Side-chain replacements in a minibinder against a bacterial coil-containing protein

A glutamate within reach of both binder helices sat at the heart of this site, among other acidic residues and patches of nonpolar surface. The target was a bacterial coil-containing protein, and the binder had 77 residues. All structures and binding changes here came from computational prediction, and none was measured.

Target sequence: MSEEVIKELEQRMAEIETLKSELWEQGQYDPMMEAEYWDCQIVIKQMKEGDQADVSDLEQKKHNGMIAAQQQIHKAAQEKK

Starting binder, the first working design: MSRIERDRRRSARILAKLYVRYRRQMSPAAKRRLIGLVVFYAFASGSEDDLADDLAKLPPEERRAFEAGFDRFRRAA

Predicted complex (target, then binder):
Amino acid sequence: MSEEVIKELEQRMAEIETLKSELWEQGQYDPMMEAEYWDCQIVIKQMKEGDQADVSDLEQKKHNGMIAAQQQIHKAAQEKK
Amino acid sequence: MSRIERDRRRSARILAKLYVRYRRQMSPAAKRRLIGLVVFYAFASGSEDDLADDLAKLPPEERRAFEAGFDRFRRAA
């Protein structure tokens, strides 16, 4: 039954949310963490709906999250000169 | 080791174990996505060797997919 793997992926997503929140409060950013969060969601959808699942919205969210984290890194670097 | 680097190493191990344990329940697209994640994090954190025992449990064809991913990153570096 695929419920177990979905629960473990959801647990990993929750861990990422917590760690991200703590790191962002400290001015630390990781585009890879954003990518993992959304890739976990994509895997879950593909397991529930099969290979024909439309993951385009989730792929966009992944790209947007990675860009946002990268922009914060660049902004922080500029502020420190 | 930073929190981010430690977490990347942890992610690679968690996701690899997930793949090995649950691969029979996964569609081809889900497998490809998860393999890509594992390979990326292991390479980015330099922890490929940490996964060796887990990946050795896979059928040869699936193990070769991980190895092909590692080789692609090594050639690009």

1. The first round tried L18F in binder helix 1, where leucine rested against target V5, E8 and L9. The replacement was computed to be unfavorable and was dropped. Phenylalanine reached the same residues, while binder P28 lost touch with target D51. The ring may have been too bulky to fit without shifting the binder.

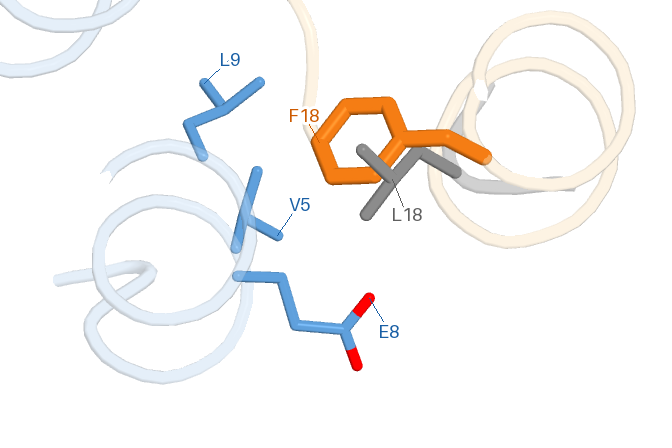
L18F beside target V5, E8 and L9, with the old side chain gray, the new one orange and target residues blue. Here and below, any dashes link polar atoms that lie close in one sampled model; the text follows the consensus of the predictions, so the two can differ.

2. A29L changed a helix 2 alanine that touched target D51 and hydrogen-bonded to it through the binder backbone. This was expected to hurt binding greatly, so alanine stayed. Leucine still met D51, but the backbone bond disappeared, as did the bond from binder S11 to target R12. A larger side chain probably prevented the close approach to D51.

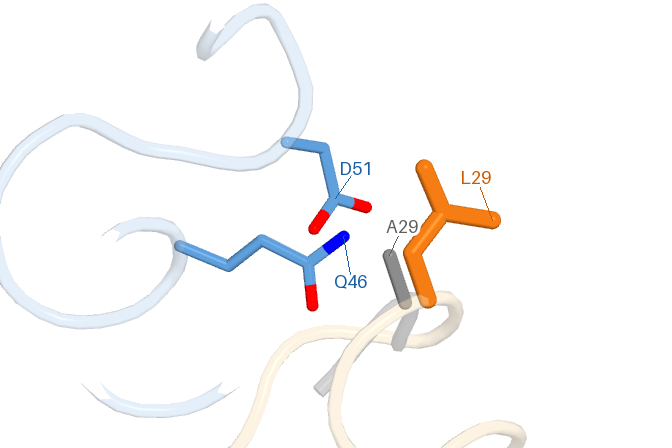
A29L with target Q46 and D51.

3. Next door, P28Y replaced a proline that also lay against target D51. The change was computed to be neutral and was not kept. Y28 hydrogen-bonded to D51 through its backbone, perhaps an even trade for the proline's packing.

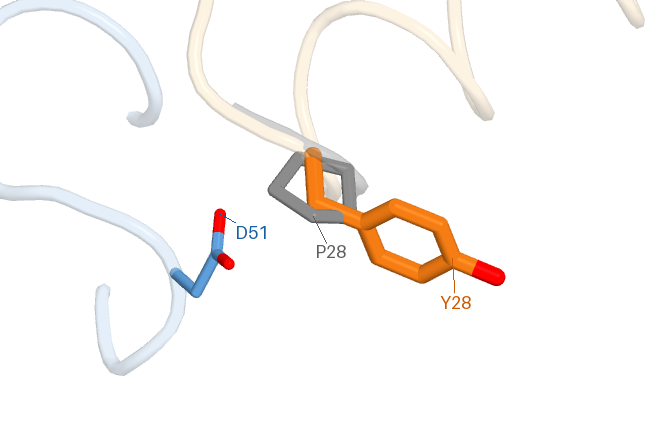
P28Y next to target D51.

4. Q25E and F40S came together. Binder Q25, at the end of helix 1, touched target M1 and bonded to the S2 backbone, while F40 in helix 2 leaned on target M32. The pair was computed to be favorable and entered the working design. E25 contacted and hydrogen-bonded to S2, S40 only grazed M32, and binder Y22 gained a bond to target E4. An acid may suit the target's amino terminus, but neither replacement was tested alone.

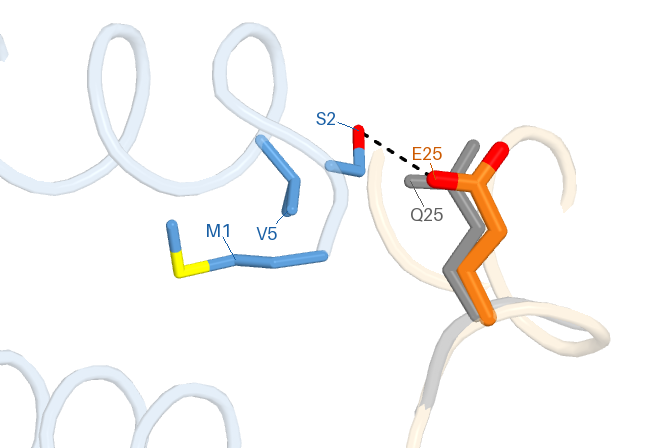
Q25E near target M1, S2 and V5.

5. L37M altered a helix 2 leucine lying against target E36 and D39. It was expected to help and was carried forward. Methionine contacted D39 and C40, although binder Y22 lost its hydrogen bonds to target E4 and E8. The unbranched, flexible chain plausibly followed the target helix more closely.

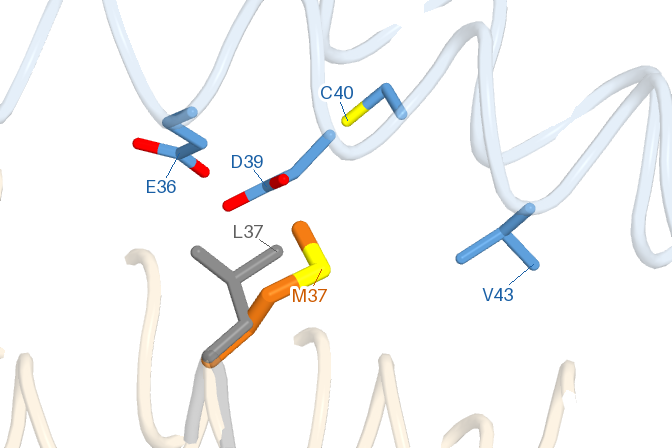
L37M with target E36, D39, C40 and V43.

6. One turn along, Y41L replaced a tyrosine that both packed against and hydrogen-bonded to target M32 and E36. The result was computed to be favorable, and leucine joined the working design. It preserved the packing without those bonds, and binder S11 regained a bond to target R12 lost in round 4. Fit apparently mattered more here than the hydroxyl did.

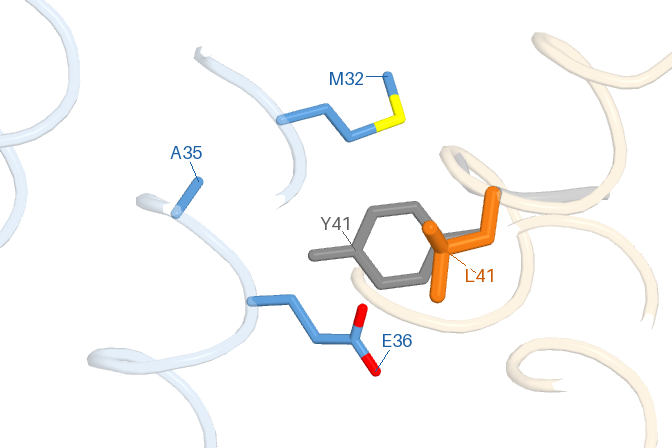
Y41L beside target M32, A35 and E36.

7. L41R then exchanged that leucine, seated on target M32 and E36, for arginine. Predicted binding hardly moved, and leucine remained. Arginine kept the packing, bonded to the M32 backbone and formed a salt bridge with E36, but the bond from binder S11 to target R12 went. Both nonaromatic chains may fit better than tyrosine's rigid ring.

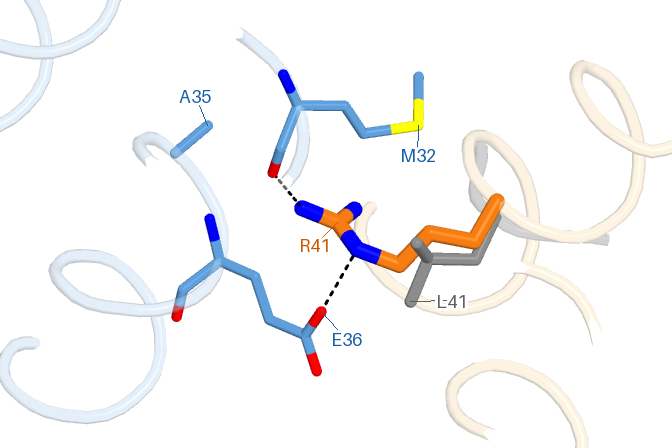
L41R beside target M32, A35 and E36.

8. This round combined R33L and M37Q in helix 2. R33 lay across target D39, I42 and V43 and made salt bridges with D39 and E59, near the like-charged K62; M37 touched D39 and C40. Together they were expected to hurt and were discarded. L33 retained the packing without the bridges, while Q37 touched D39 and bonded to the E36 backbone but left C40. Either loss could have been responsible.

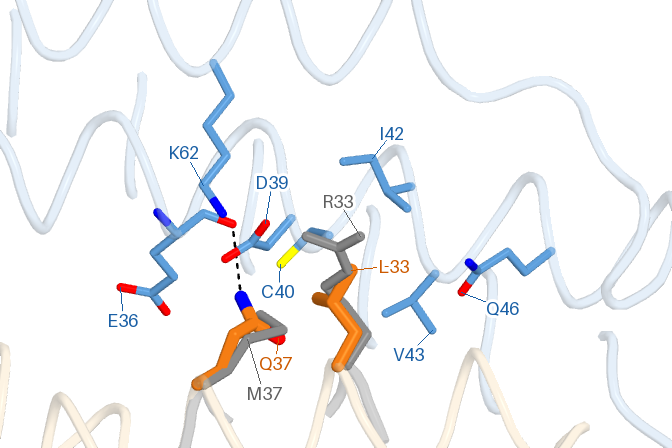
R33L and M37Q with target E36, D39, C40, I42 and V43.

9. M26F changed a methionine in the binder's loop that only brushed target V43 and M47. It was computed to make little difference and was set aside. Phenylalanine settled against both residues and target V5, so the contacts did not explain the lack of gain.

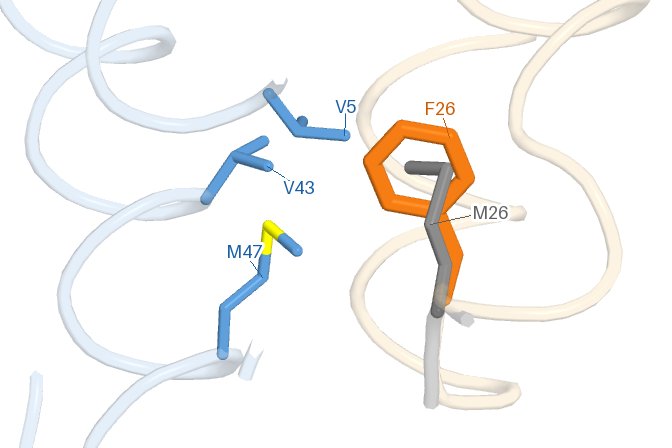
M26F among target V5, V43 and M47.

10. A44L enlarged a helix 2 alanine that touched target M32. This was expected neither to help nor to hurt, and alanine stayed. Leucine also reached only M32, while binder R8 lost its contact there, suggesting that packing was merely redistributed.

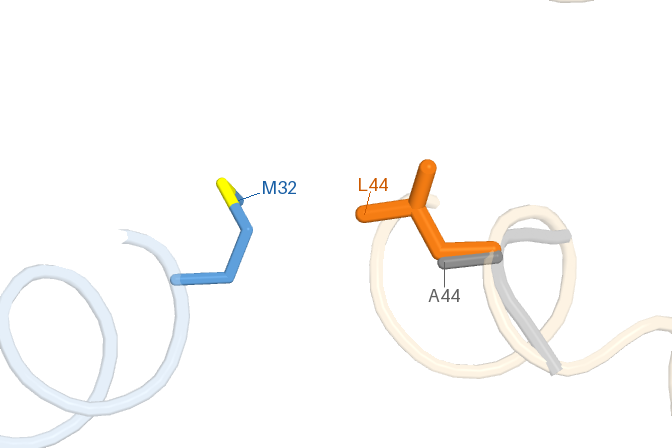
A44L next to target M32.

11. In helix 1, R8K replaced an arginine that paired with target D30 and rested on M32. The computed effect was negligible, leaving the working design unchanged. Lysine reproduced both interactions, presumably because it too carries a positive charge on a long chain.

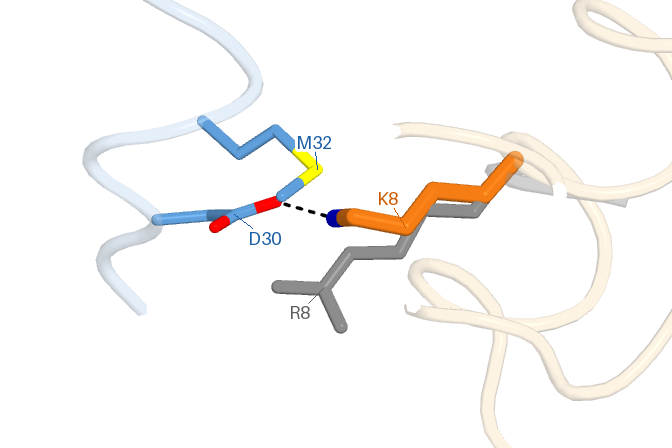
R8K with target D30 and M32.

12. Y22W swapped a helix 1 tyrosine lying on target E4 and V5. Binding was expected to stay about level, and tyrosine was retained. Tryptophan added contact with target M1 and a hydrogen bond to E8. These may have been too exposed to water to contribute much.

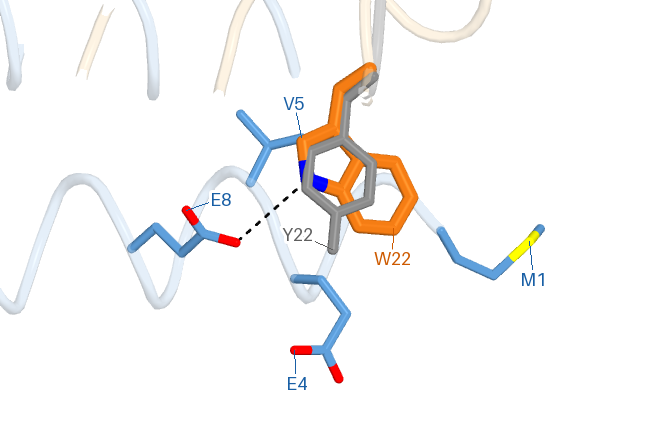
Y22W near target M1, E4, V5 and E8.

13. S11L and E25A were paired in helix 1. S11 hydrogen-bonded to target R12 and E36, and E25 touched M1 and bonded to the M1 and S2 backbone. The combination was computed to be unfavorable and was dropped. L11 packed against target I16, M33 and E36, and A25 still touched M1, but the hydrogen bonds vanished, along with binder D7's salt bridge to R12. Added packing seemingly could not repay the polar losses, though the blame could not be divided.

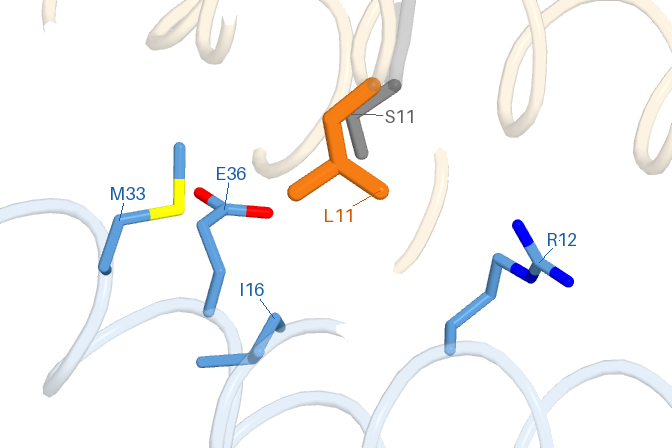
S11L among target R12, I16, M33 and E36.

14. S27E replaced a loop serine that hydrogen-bonded to target D51. It was computed to be roughly neutral and went no further. Glutamate touched target G50 and bonded to the D51 backbone, gains possibly offset by repulsion between the neighboring acids.

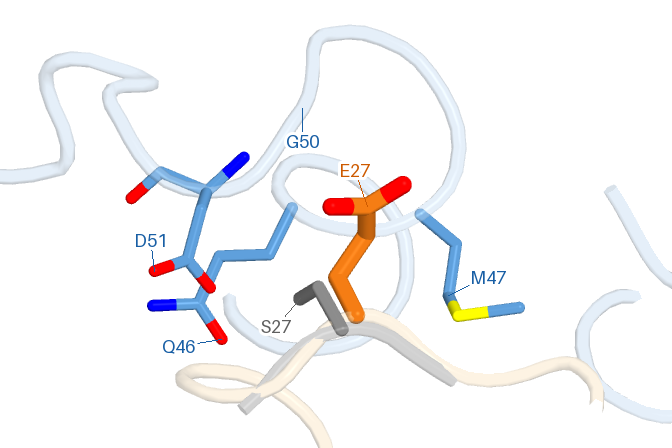
S27E with target Q46, M47, G50 and D51.

15. R3N and R8L changed the start of helix 1. R3 formed a salt bridge with target E22 and touched L23, and R8 did likewise with D30 and M32. Little change in binding was expected, and both arginines stayed. N3 had no stable partner and L8 only skimmed the surface, while binder I4 and D7 gained contact with target M33. That repacking may have compensated, or the bridges may have been worth little.

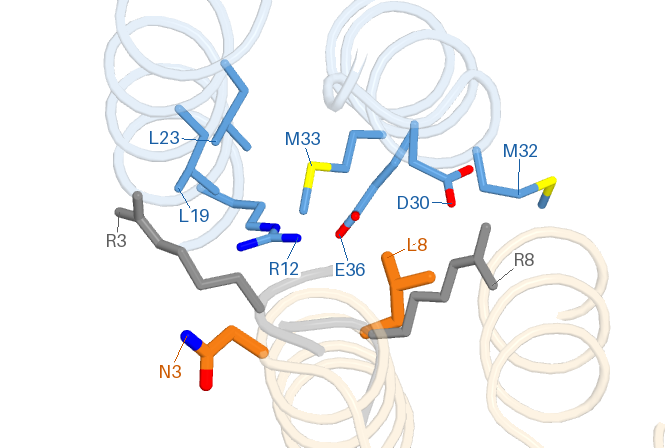
R3N and R8L with target L19, L23, D30, M32 and M33.

16. L18R and R33A involved both helices: L18 sat on target V5, E8 and L9, while R33 bridged to D39 and E59 and covered I42 and V43. This pair was computed to be strongly unfavorable and was rejected. R18 scarcely reached target E4 and V5, A33 made only glancing contact with V43 and Q46, and binder S11 lost its bond to E36. Each helix probably lost an anchor, but their separate costs were unknown.

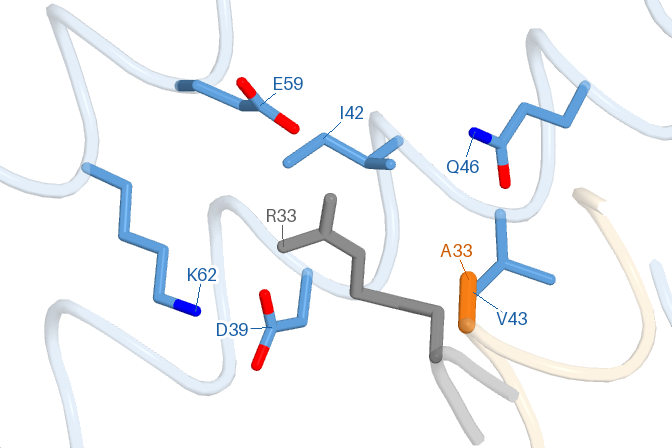
R33A with target D39, I42, V43, Q46, E59 and K62.

The best design overall was the working design from round 6, carrying Q25E, L37M, F40S and Y41L. It was predicted to bind far better than the start, with a confidently modelled interface.

Final sequence: MSRIERDRRRSARILAKLYVRYRREMSPAAKRRLIGMVVSLAFASGSEDDLADDLAKLPPEERRAFEAGFDRFRRAA

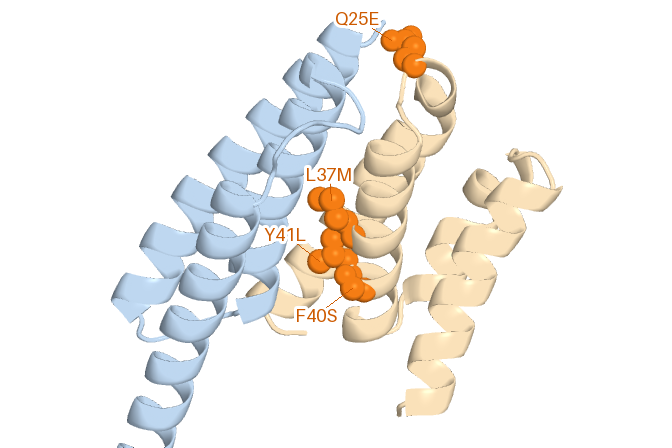
The final complex, with the target pale blue, the binder pale orange and side chains that differ from the start as orange spheres.

The predictions favored a small residue at binder position 29, close to target D51, and leucine at 18, against target V5 and L9. Along helix 2 they preferred methionine at 37, by target D39 and C40, and leucine or arginine over tyrosine at 41, by M32 and E36. Paired replacements gave less certain support to arginine at 33 facing target D39 and E59, serine at 11 between R12 and E36, and binder E25 together with S40.

Larger side chains at binder positions 22, 26, 27, 28 and 44 brought no predicted gain, and the arginines at 3 and 8 appeared replaceable. The changes to avoid, by these predictions, were extra bulk at 29 or 18 and combinations that stripped the polar contacts from 11 and 25 or the salt bridges from 33.